A binder for this site on GL17151, from Drosophila persimilis, had to cover exposed aromatic and aliphatic side chains while also accommodating the charged groups around them. Target and binder were modeled together, so every structure and binding outcome here is a prediction, not a measurement.

Target sequence: MPKPIQLYYDFLSPPSRALWIALKWGRTPFADCPIALRKFEQLTDEYKNINRFQKVTAIVDGNFHLAETVAIVRYLSDKGQFSNQLYPRSVEERARVDEYLEWQHLNIRLA

Starting binder, 74 residues: GESEEEREEREAREMIEQARRMLERGELPKNLLAYFAVGRPGPELIPIPDDEEGTRAVLREMIEKLEAWLRAQQ

Predicted starting complex, target first:
């Protein structure tokens, strides 16, 4: 039995909430690894070993570390470990999801 | 005015209340990711499959996590 991925997140972070919701809804198993942003746990040397950018929303999959919610979704989808209902393989359907993810990213950052 | 921390906690309480209303009324969101990640309805660009039981389970667990997060801020 392969170990589930580890998700490093804080519900303070909207990208963390988005990924957490997507994984739960899509029934992708993961281990909860909460990080307390208000206690600055993302700034510790321990967390730097998890995510060199020292921000929440990261996964660890065996020896592979990956940050950024959209990258994580694509990675898990390519492994067959993310819901095809949420991130479909059809070119046109996936393009619509990608369009939305880019819209969400711009609107959050610009706001 | 309201501090950033106060705003974040207020938004968490609002998300809990909205999720509870959705569960009580059966008016489940079509775009769960956009609504709870951004805090408002998003454009209808991501189809959310019809999975009422799964959506209810996520809403219940989200309420639990948000409540735990709020308690941790005490």
């Amino acid at each position: 039995m392969p170990k589930p991925i580890q998700l490093y997140y804080d519900f303070l972070s909207p990208p963390s909430r988005a990924l957490w919701i997507a994984l739960k809804w899509g029934r992708t198993p993961f281990a909860d690894c909460p990080i307390a942003l208000r206690k600055f746990e993302q700034l510790t040397d321990e967390y730097k070993n998890i995510n060199r950018f020292q921000k929440v929303t990261a996964i660890v999959d065996g020896n592979f570390h990956l940050a950024e919610t959209v990258a994580i979704v694509r990675y898990l989808s390519d492994k067959g470990q993310f819901s095809n209902q949420l991130y479909p393989r059809s070119v046109e359907e996936r393009a619509r999801v990608d369009e939305y993810l880019e819209w969400q990213h711009l609107n959050i950052r610009l706001a | 005015g309201e501090s950033e921390e106060e705003r974040e906690e207020r938004e968490a309480r609002e998300m809990i209340e909205q999720a509870r209303r959705m569960l009580e009324r059966g008016e489940l969101p079509k775009n769960l990711l956009a609504y709870f990640a951004v805090g408002r309805p998003g454009p209808e660009l991501i189809p959310i499959p019809d999975d009422e039981e799964g959506t209810r389970a996520v809403l219940r667990e989200m309420i639990e996590k948000l409540e735990a997060w709020l308690r941790a801020q005490q």

The binder had three helices, with a long loop between the second and third. Each trial mutated the parent sequence, meaning the best design so far. Mutated residues are always the binder's, and the partners they touch are the target's.

Trial 1 combined L32R, T55S and E61Q. Binder L32 had rested on target W25, T55 had hydrogen-bonded to it, and E61 had lain against W20 and K24, forming a salt bridge with the latter. Computed binding went down sharply, and no reliable complex emerged. Putting a charge beside W25 while neutralizing the partner of K24 may have weakened adjacent patches.

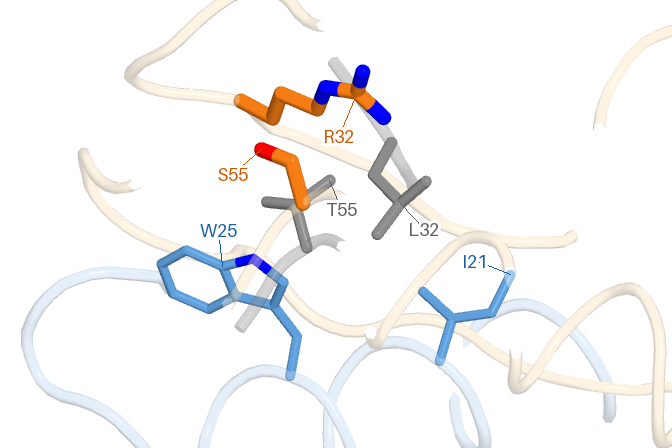
L32R and T55S near target I21 and W25, superposed on the parent pose, with old side chains gray, new ones orange and target residues blue. Each close-up shows one of several predicted models, with close polar atoms joined by dashes; only those that persist from model to model count as bonds in the text.

Trial 2 introduced N31W, A37I, P43V and P49V. Binder N31 had no steady partner, A37 touched target A18 and made a backbone hydrogen bond to R17, P43 lay on Y100, and P49 on W25 and Q85. Predicted binding was greatly reduced, with the binder's placement uncertain. Added bulk or the loss of two stiffening prolines could have disturbed the loop.

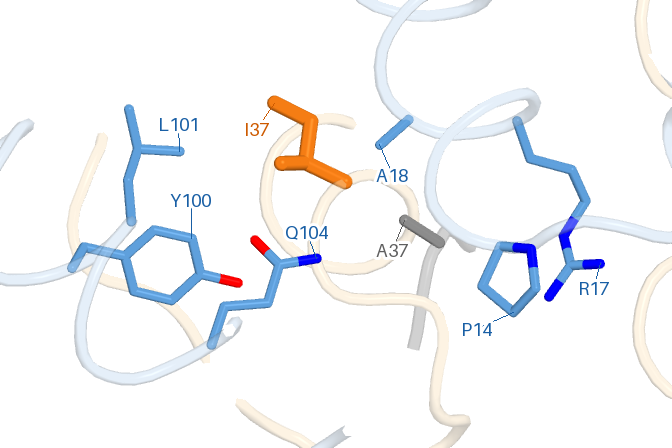
A37I superposed on the parent pose, near target R17, A18 and Q104.

Trial 3 made P43W, G54V and E61K, changing the proline on target Y100, a helix 3 glycine that grazed W25 and R27, and the glutamate paired with K24. The set was predicted to be severely damaging and gave no dependable model. Charge reversal opposite K24 was a plausible contributor.

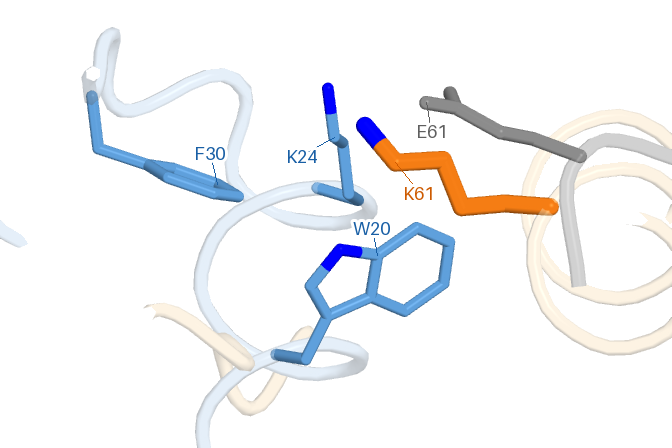
E61K superposed on the parent pose, beside target W20 and K24.

Trial 4 tested L32G, R40F, P49W and L66F. Binder L32 and P49 had both touched target W25, R40 had skimmed W103 and N107, and L66 had rested on F11. Computed binding went down. The binder shifted, with F40 meeting Q104 and W49 and F66 staying on W25 and F11. G32 lost its contact, as did binder E8 its salt bridge to R38, and the added rings apparently did not compensate.

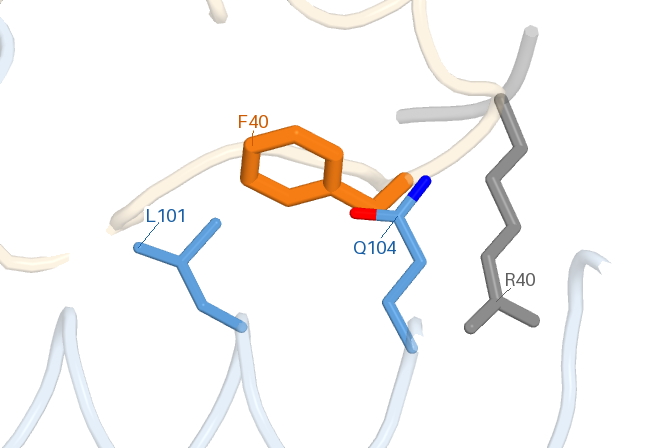
R40F near target L101 and Q104, with the parent superposed on the new pose.

Trial 5 comprised E9A, L33I, R40M and P47E. Binder E9 had paired with target R38 and L33 had covered A18, I21 and A22, while R40 and P47 made only glancing contacts. Predicted binding was essentially unchanged, and the parent was retained. A9 lost R38, I33 touched I21, A22 and L86, and M40 reached A18, V73 and F82. Either the salt bridge was dispensable or new nonpolar packing offset its loss.

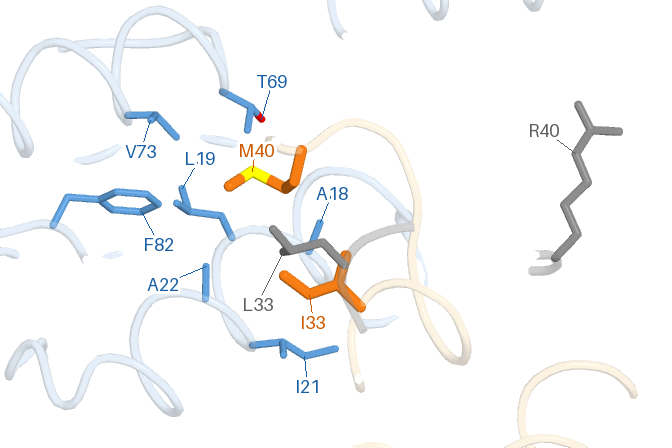
L33I and R40M among target A18, I21, A22, V73 and F82.

In trial 6, A37R replaced the alanine beside target R17 and A18, G54A the glycine near W25, and V58A a valine resting on K24 and W25. Predicted binding was reduced. R37 met Q104 but lacked the backbone bond to R17. Both alanines touched W25, yet binder L33 left I21 and A22, and I48 left W25, suggesting poorer coverage of this hydrophobic surface.

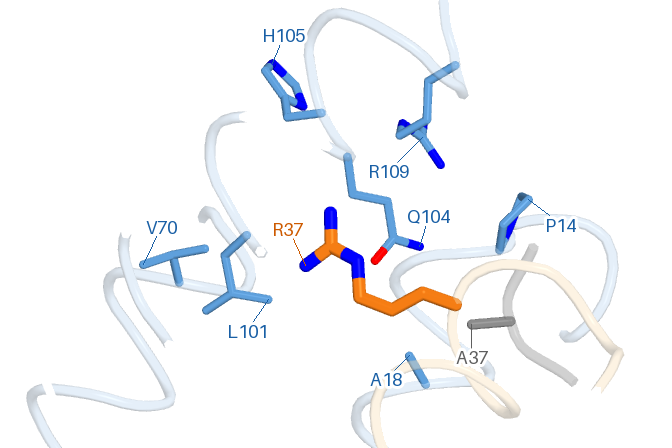
A37R near target P14, A18 and Q104.

Trial 7 brought P43N, G54H and V58K to positions facing target Y100, W25 and R27, and K24 and W25, respectively. The combination was predicted to be damaging. H54 hydrogen-bonded to R27 and the W25 backbone, and K58 kept the valine's partners, but N43 had none. The binder moved and helix 1 lost several contacts with R38, which may have outweighed the new bonds.

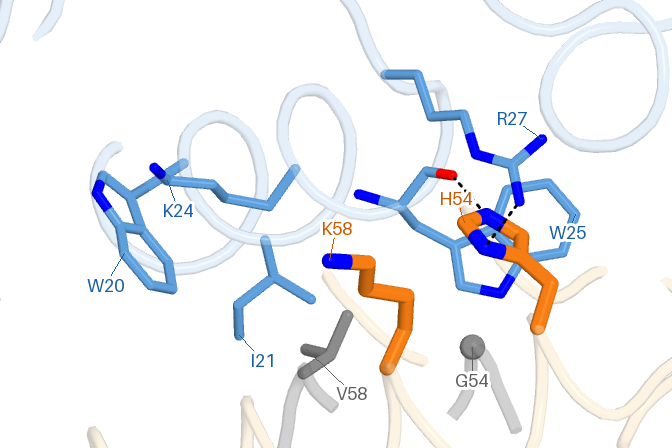
V58K and G54H beside target K24, W25 and R27.

Trial 8 joined E9R, N31L, L45N and K65F. Binder E9 had paired with target R38, N31 had been free, L45 had touched Y100, and K65 had lain across F11 and W20 with a salt bridge to D32. Computed binding went down steeply, leaving no trustworthy arrangement. An arginine facing R38 and a polar amide facing Y100 were both possible liabilities.

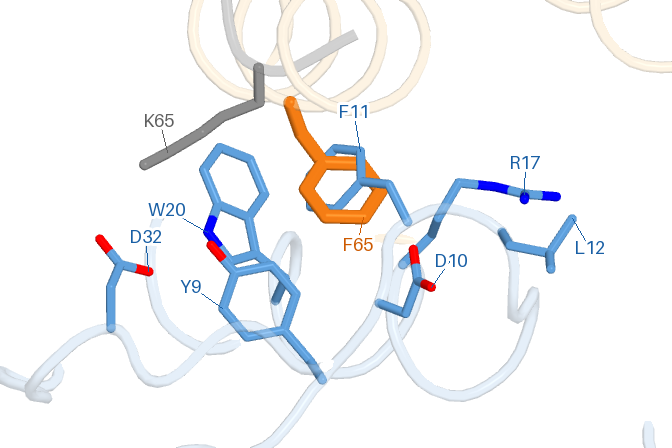
K65F superposed on the parent pose, near target F11, W20 and D32.

Trial 9 used E9I, F36E and I46F. Besides the E9 pairing with target R38, this concerned F36, whose backbone bonded to R17, and I46, which lay on V97 and Y100. Predicted binding was reduced. I9 had no stable contact, E36 kept the backbone bond and added P14, and F46 retained only V97. Binder L32 left W25 and L33 left I21, so looser helix 2 packing may have contributed.

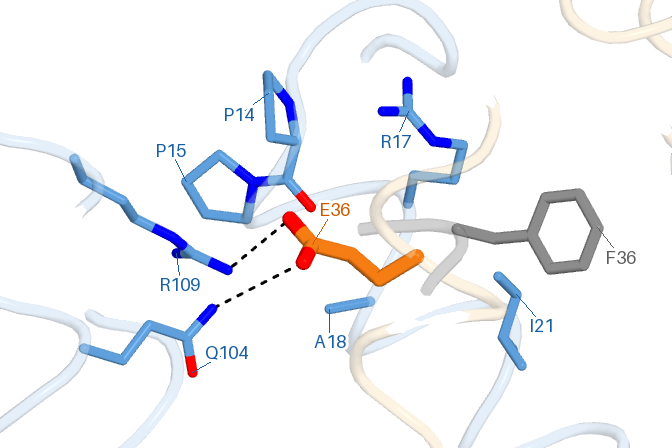
F36E near target P14, R17 and A18.

Trial 10 applied E9K, L33M, L45K and E61L. The glutamates had paired with target R38 and K24, L33 had faced A18, I21 and A22, and L45 had faced Y100. These mutations were predicted to be highly damaging, and the complex could not be modeled with confidence. Removing two acids and adding two lysines probably suited the target's basic residues poorly.

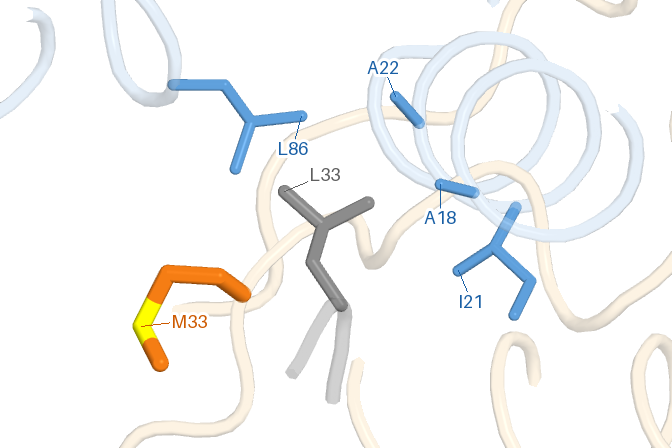
L33M superposed on the parent pose, among target A18, I21, A22 and L86.

Trial 11 consisted of E8D, K65E and L66M. Binder E8 had touched target L12 and paired with R38, K65 had spanned F11, W20 and D32, and L66 had touched F11. Computed binding went down. The shorter D8 kept only L12, E65 stayed on both rings, and M66 added R17. Both salt bridges vanished, and a shift of the binder took L33 off A18, I21 and A22, perhaps the greater cost.

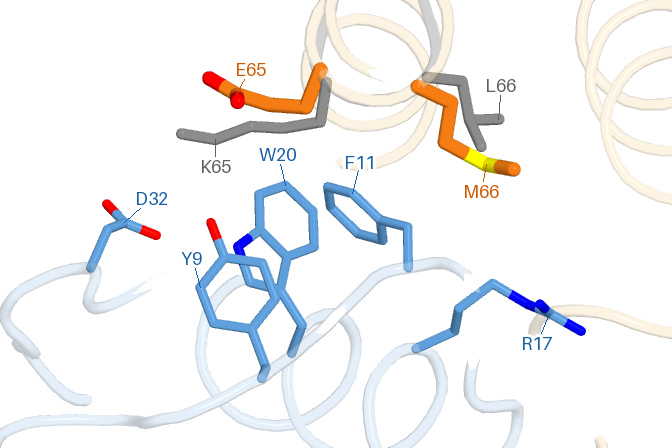
K65E and L66M near target F11, R17, W20 and D32.

Trial 12 paired K65E with P43L and P49D, altering the lysine bridged to target D32 and the prolines on Y100 and on W25 and Q85. Predicted binding was improved, and this became the parent sequence. L43 reached L86, D49 hydrogen-bonded to Q85, and E65 bonded to Y9 while still covering F11 and W20, despite the nearby negative charge of D32. Because K65E also appeared in trial 11, its effect seemed to depend on context, or the gain came from the loop.

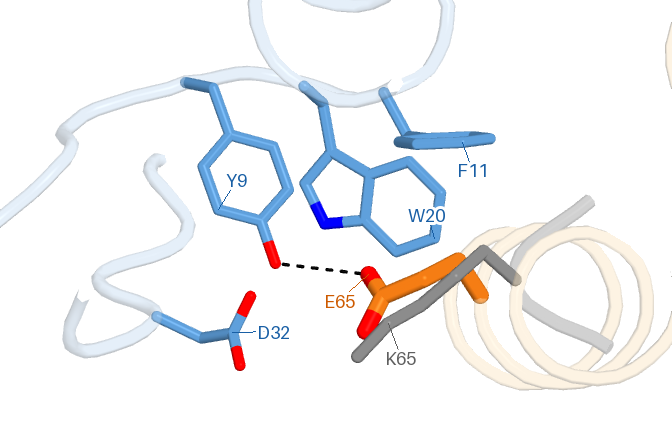
K65E among target Y9, F11, W20 and D32.

Trial 13 examined R40L, I46M, M62R and L66A. In the new parent, R40 brushed target Q104, I46 touched Q85 and L86, M62 lay on F11 and I21, and L66 on F11. Predicted binding was drastically reduced, with no credible placement. A charge at 62 and a truncation at 66 probably deprived F11 of nonpolar cover.

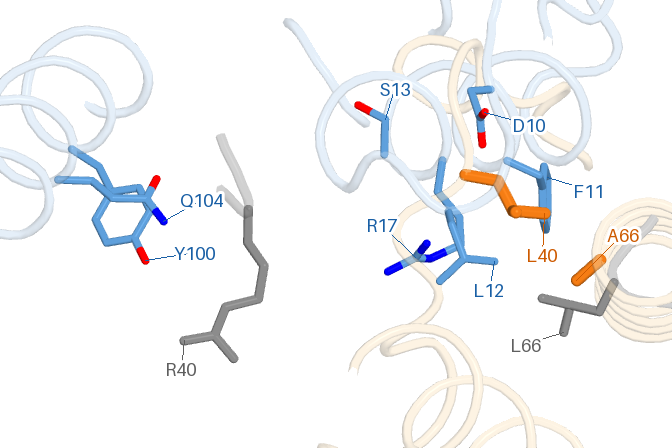
R40L and L66A superposed on the parent pose, with target F11, R17 and Q104.

Trial 14 changed the loop with V38P, I46Y, P47F and I48M. Binder V38 now lacked a steady partner, I46 touched target Q85 and L86, P47 grazed W25 and Q85, and I48 lay on W25. The set was predicted to be advantageous and was carried forward as the parent sequence. Y46 settled on P88, M48 stayed on W25, and neither P38 nor F47 made steady contact. Aromatic packing against proline or a better-shaped loop might explain the gain, but no mutation was tested alone.

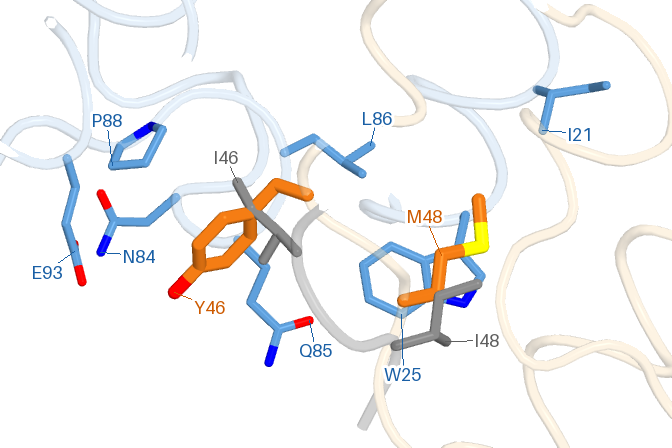
I46Y and I48M near target W25, Q85, L86 and P88.

Trial 15 made F36W, G39L and D49H. The backbones of binder F36 and G39 had bonded to target R17 and Q104, and D49 in this parent lay on W25. Computed binding went down a great deal. The binder shifted and all three interactions were lost, with W36 only skimming A18 and L39 Y100. Larger side chains may have prevented the close approach that backbone bonds need.

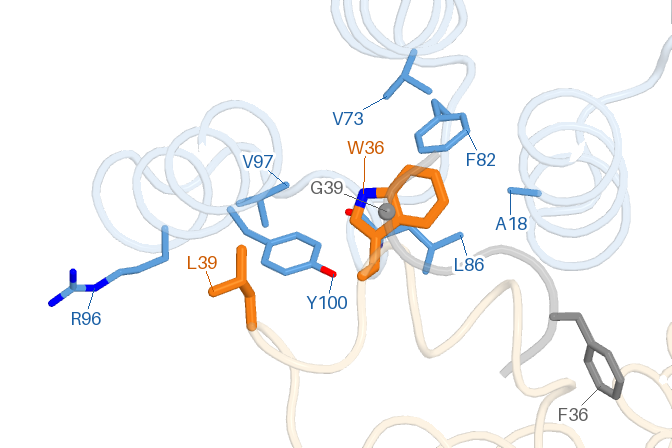
F36W and G39L near target A18 and Y100, with the parent superposed on the new pose.

Trial 16 combined L33I, Y46L and L66Y, at residues touching target A18, I21 and L86, then P88, then F11, respectively. Predicted binding was strongly reduced. I33 traded L86 for A22, L46 traded P88 for L86, and Y66 added R17. Binder G42 and E44 lost hydrogen bonds to Q104 and Y100. Since a set containing L33I was tolerated in trial 5, the other mutations were likelier causes, although the parent differed.

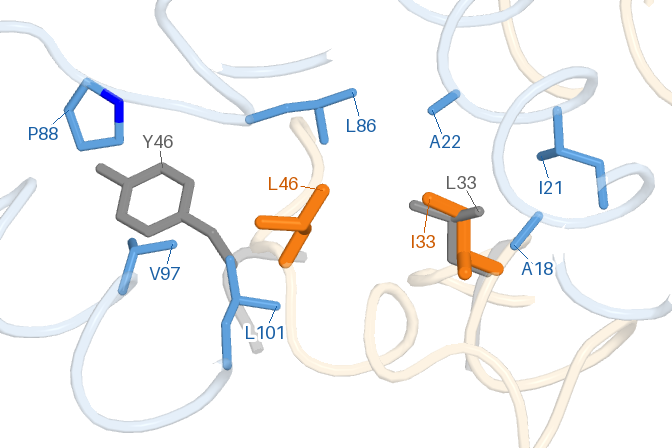
Y46L and L33I near target I21, A22, L86 and P88.

Trial 17 tested L32V, R40L and L43Y. Binder L32 had rested on target I21, R40 on P14 and P15 near the like-charged R109, and L43 on V73. The changes were predicted to be very damaging. V32 hardly reached I21, L40 moved to A18, and Y43 to Y100. Binder E44 lost Y100 and Y46 lost P88, suggesting a disturbed loop.

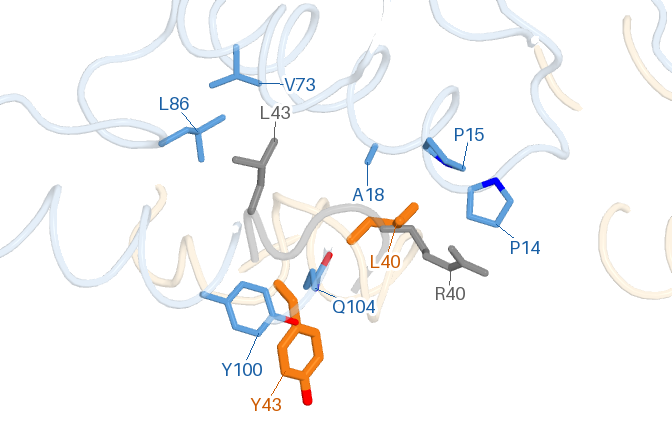
R40L and L43Y near target P14, A18, V73 and Y100.

Trial 18 introduced E5S, R40K, E44Y and L66M. Binder E5 had lain against target R38 with a backbone bond, R40 had covered P14 and P15, E44 had bonded to Y100, and L66 had touched F11. Computed binding went down markedly. S5 still bonded to R38, but binder E8 lost its salt bridge there. Y44 packed on Y100 without a hydrogen bond, and K40 and M66 only grazed their partners. Several small losses probably accumulated.

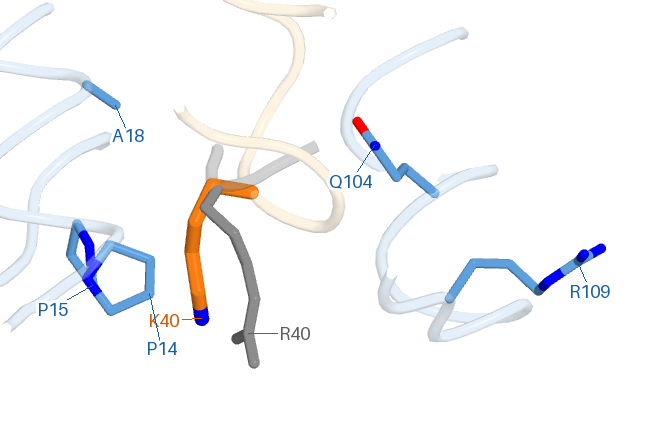
R40K near target P14, P15 and R109.

The best design overall came from trial 14 and carried V38P, P43L, I46Y, P47F, I48M, P49D and K65E. Its predicted binding was greatly improved over the start, and its interface was modeled with confidence.

Final binder: GESEEEREEREAREMIEQARRMLERGELPKNLLAYFAPGRPGLELYFMDDDEEGTRAVLREMIEELEAWLRAQQ

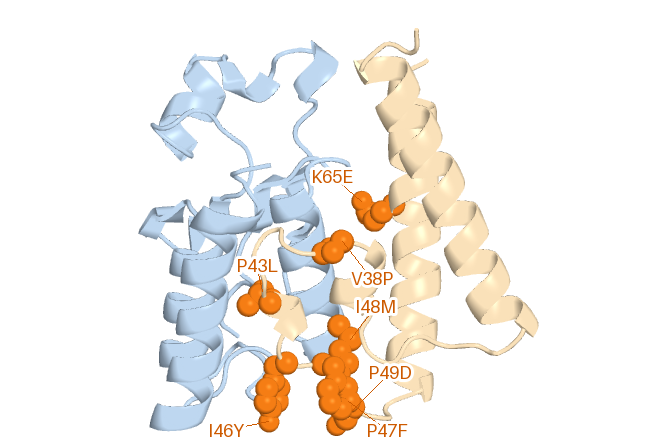
The final complex, with the target pale blue, the binder pale orange and mutated side chains as orange spheres.

With the caveat that mutations were always tested in groups, the predictions favored nonpolar cover of target F11, W20, I21 and W25 by binder L32, L33, M48, V58, M62 and L66. Around it they favored acids opposite basic residues: binder E8 and E9 at target R38, D51 at R27, and E61 at K24. Binder W69 and Q73 added hydrogen bonds to target D10 and R38, and E65 to Y9.

In the loop, they favored glycines at 39 and 42 for backbone bonds to target Q104, R40 over P14 and P15, aliphatic L43 and L45 against V73 and V97, E44 bonding to Y100, and an aromatic residue at 46 against P88. They argued against positive charge at binder 9, 61 or 62, bulk at 37 or 39, polar residues at 45, and replacing the leucines at 32 and 66.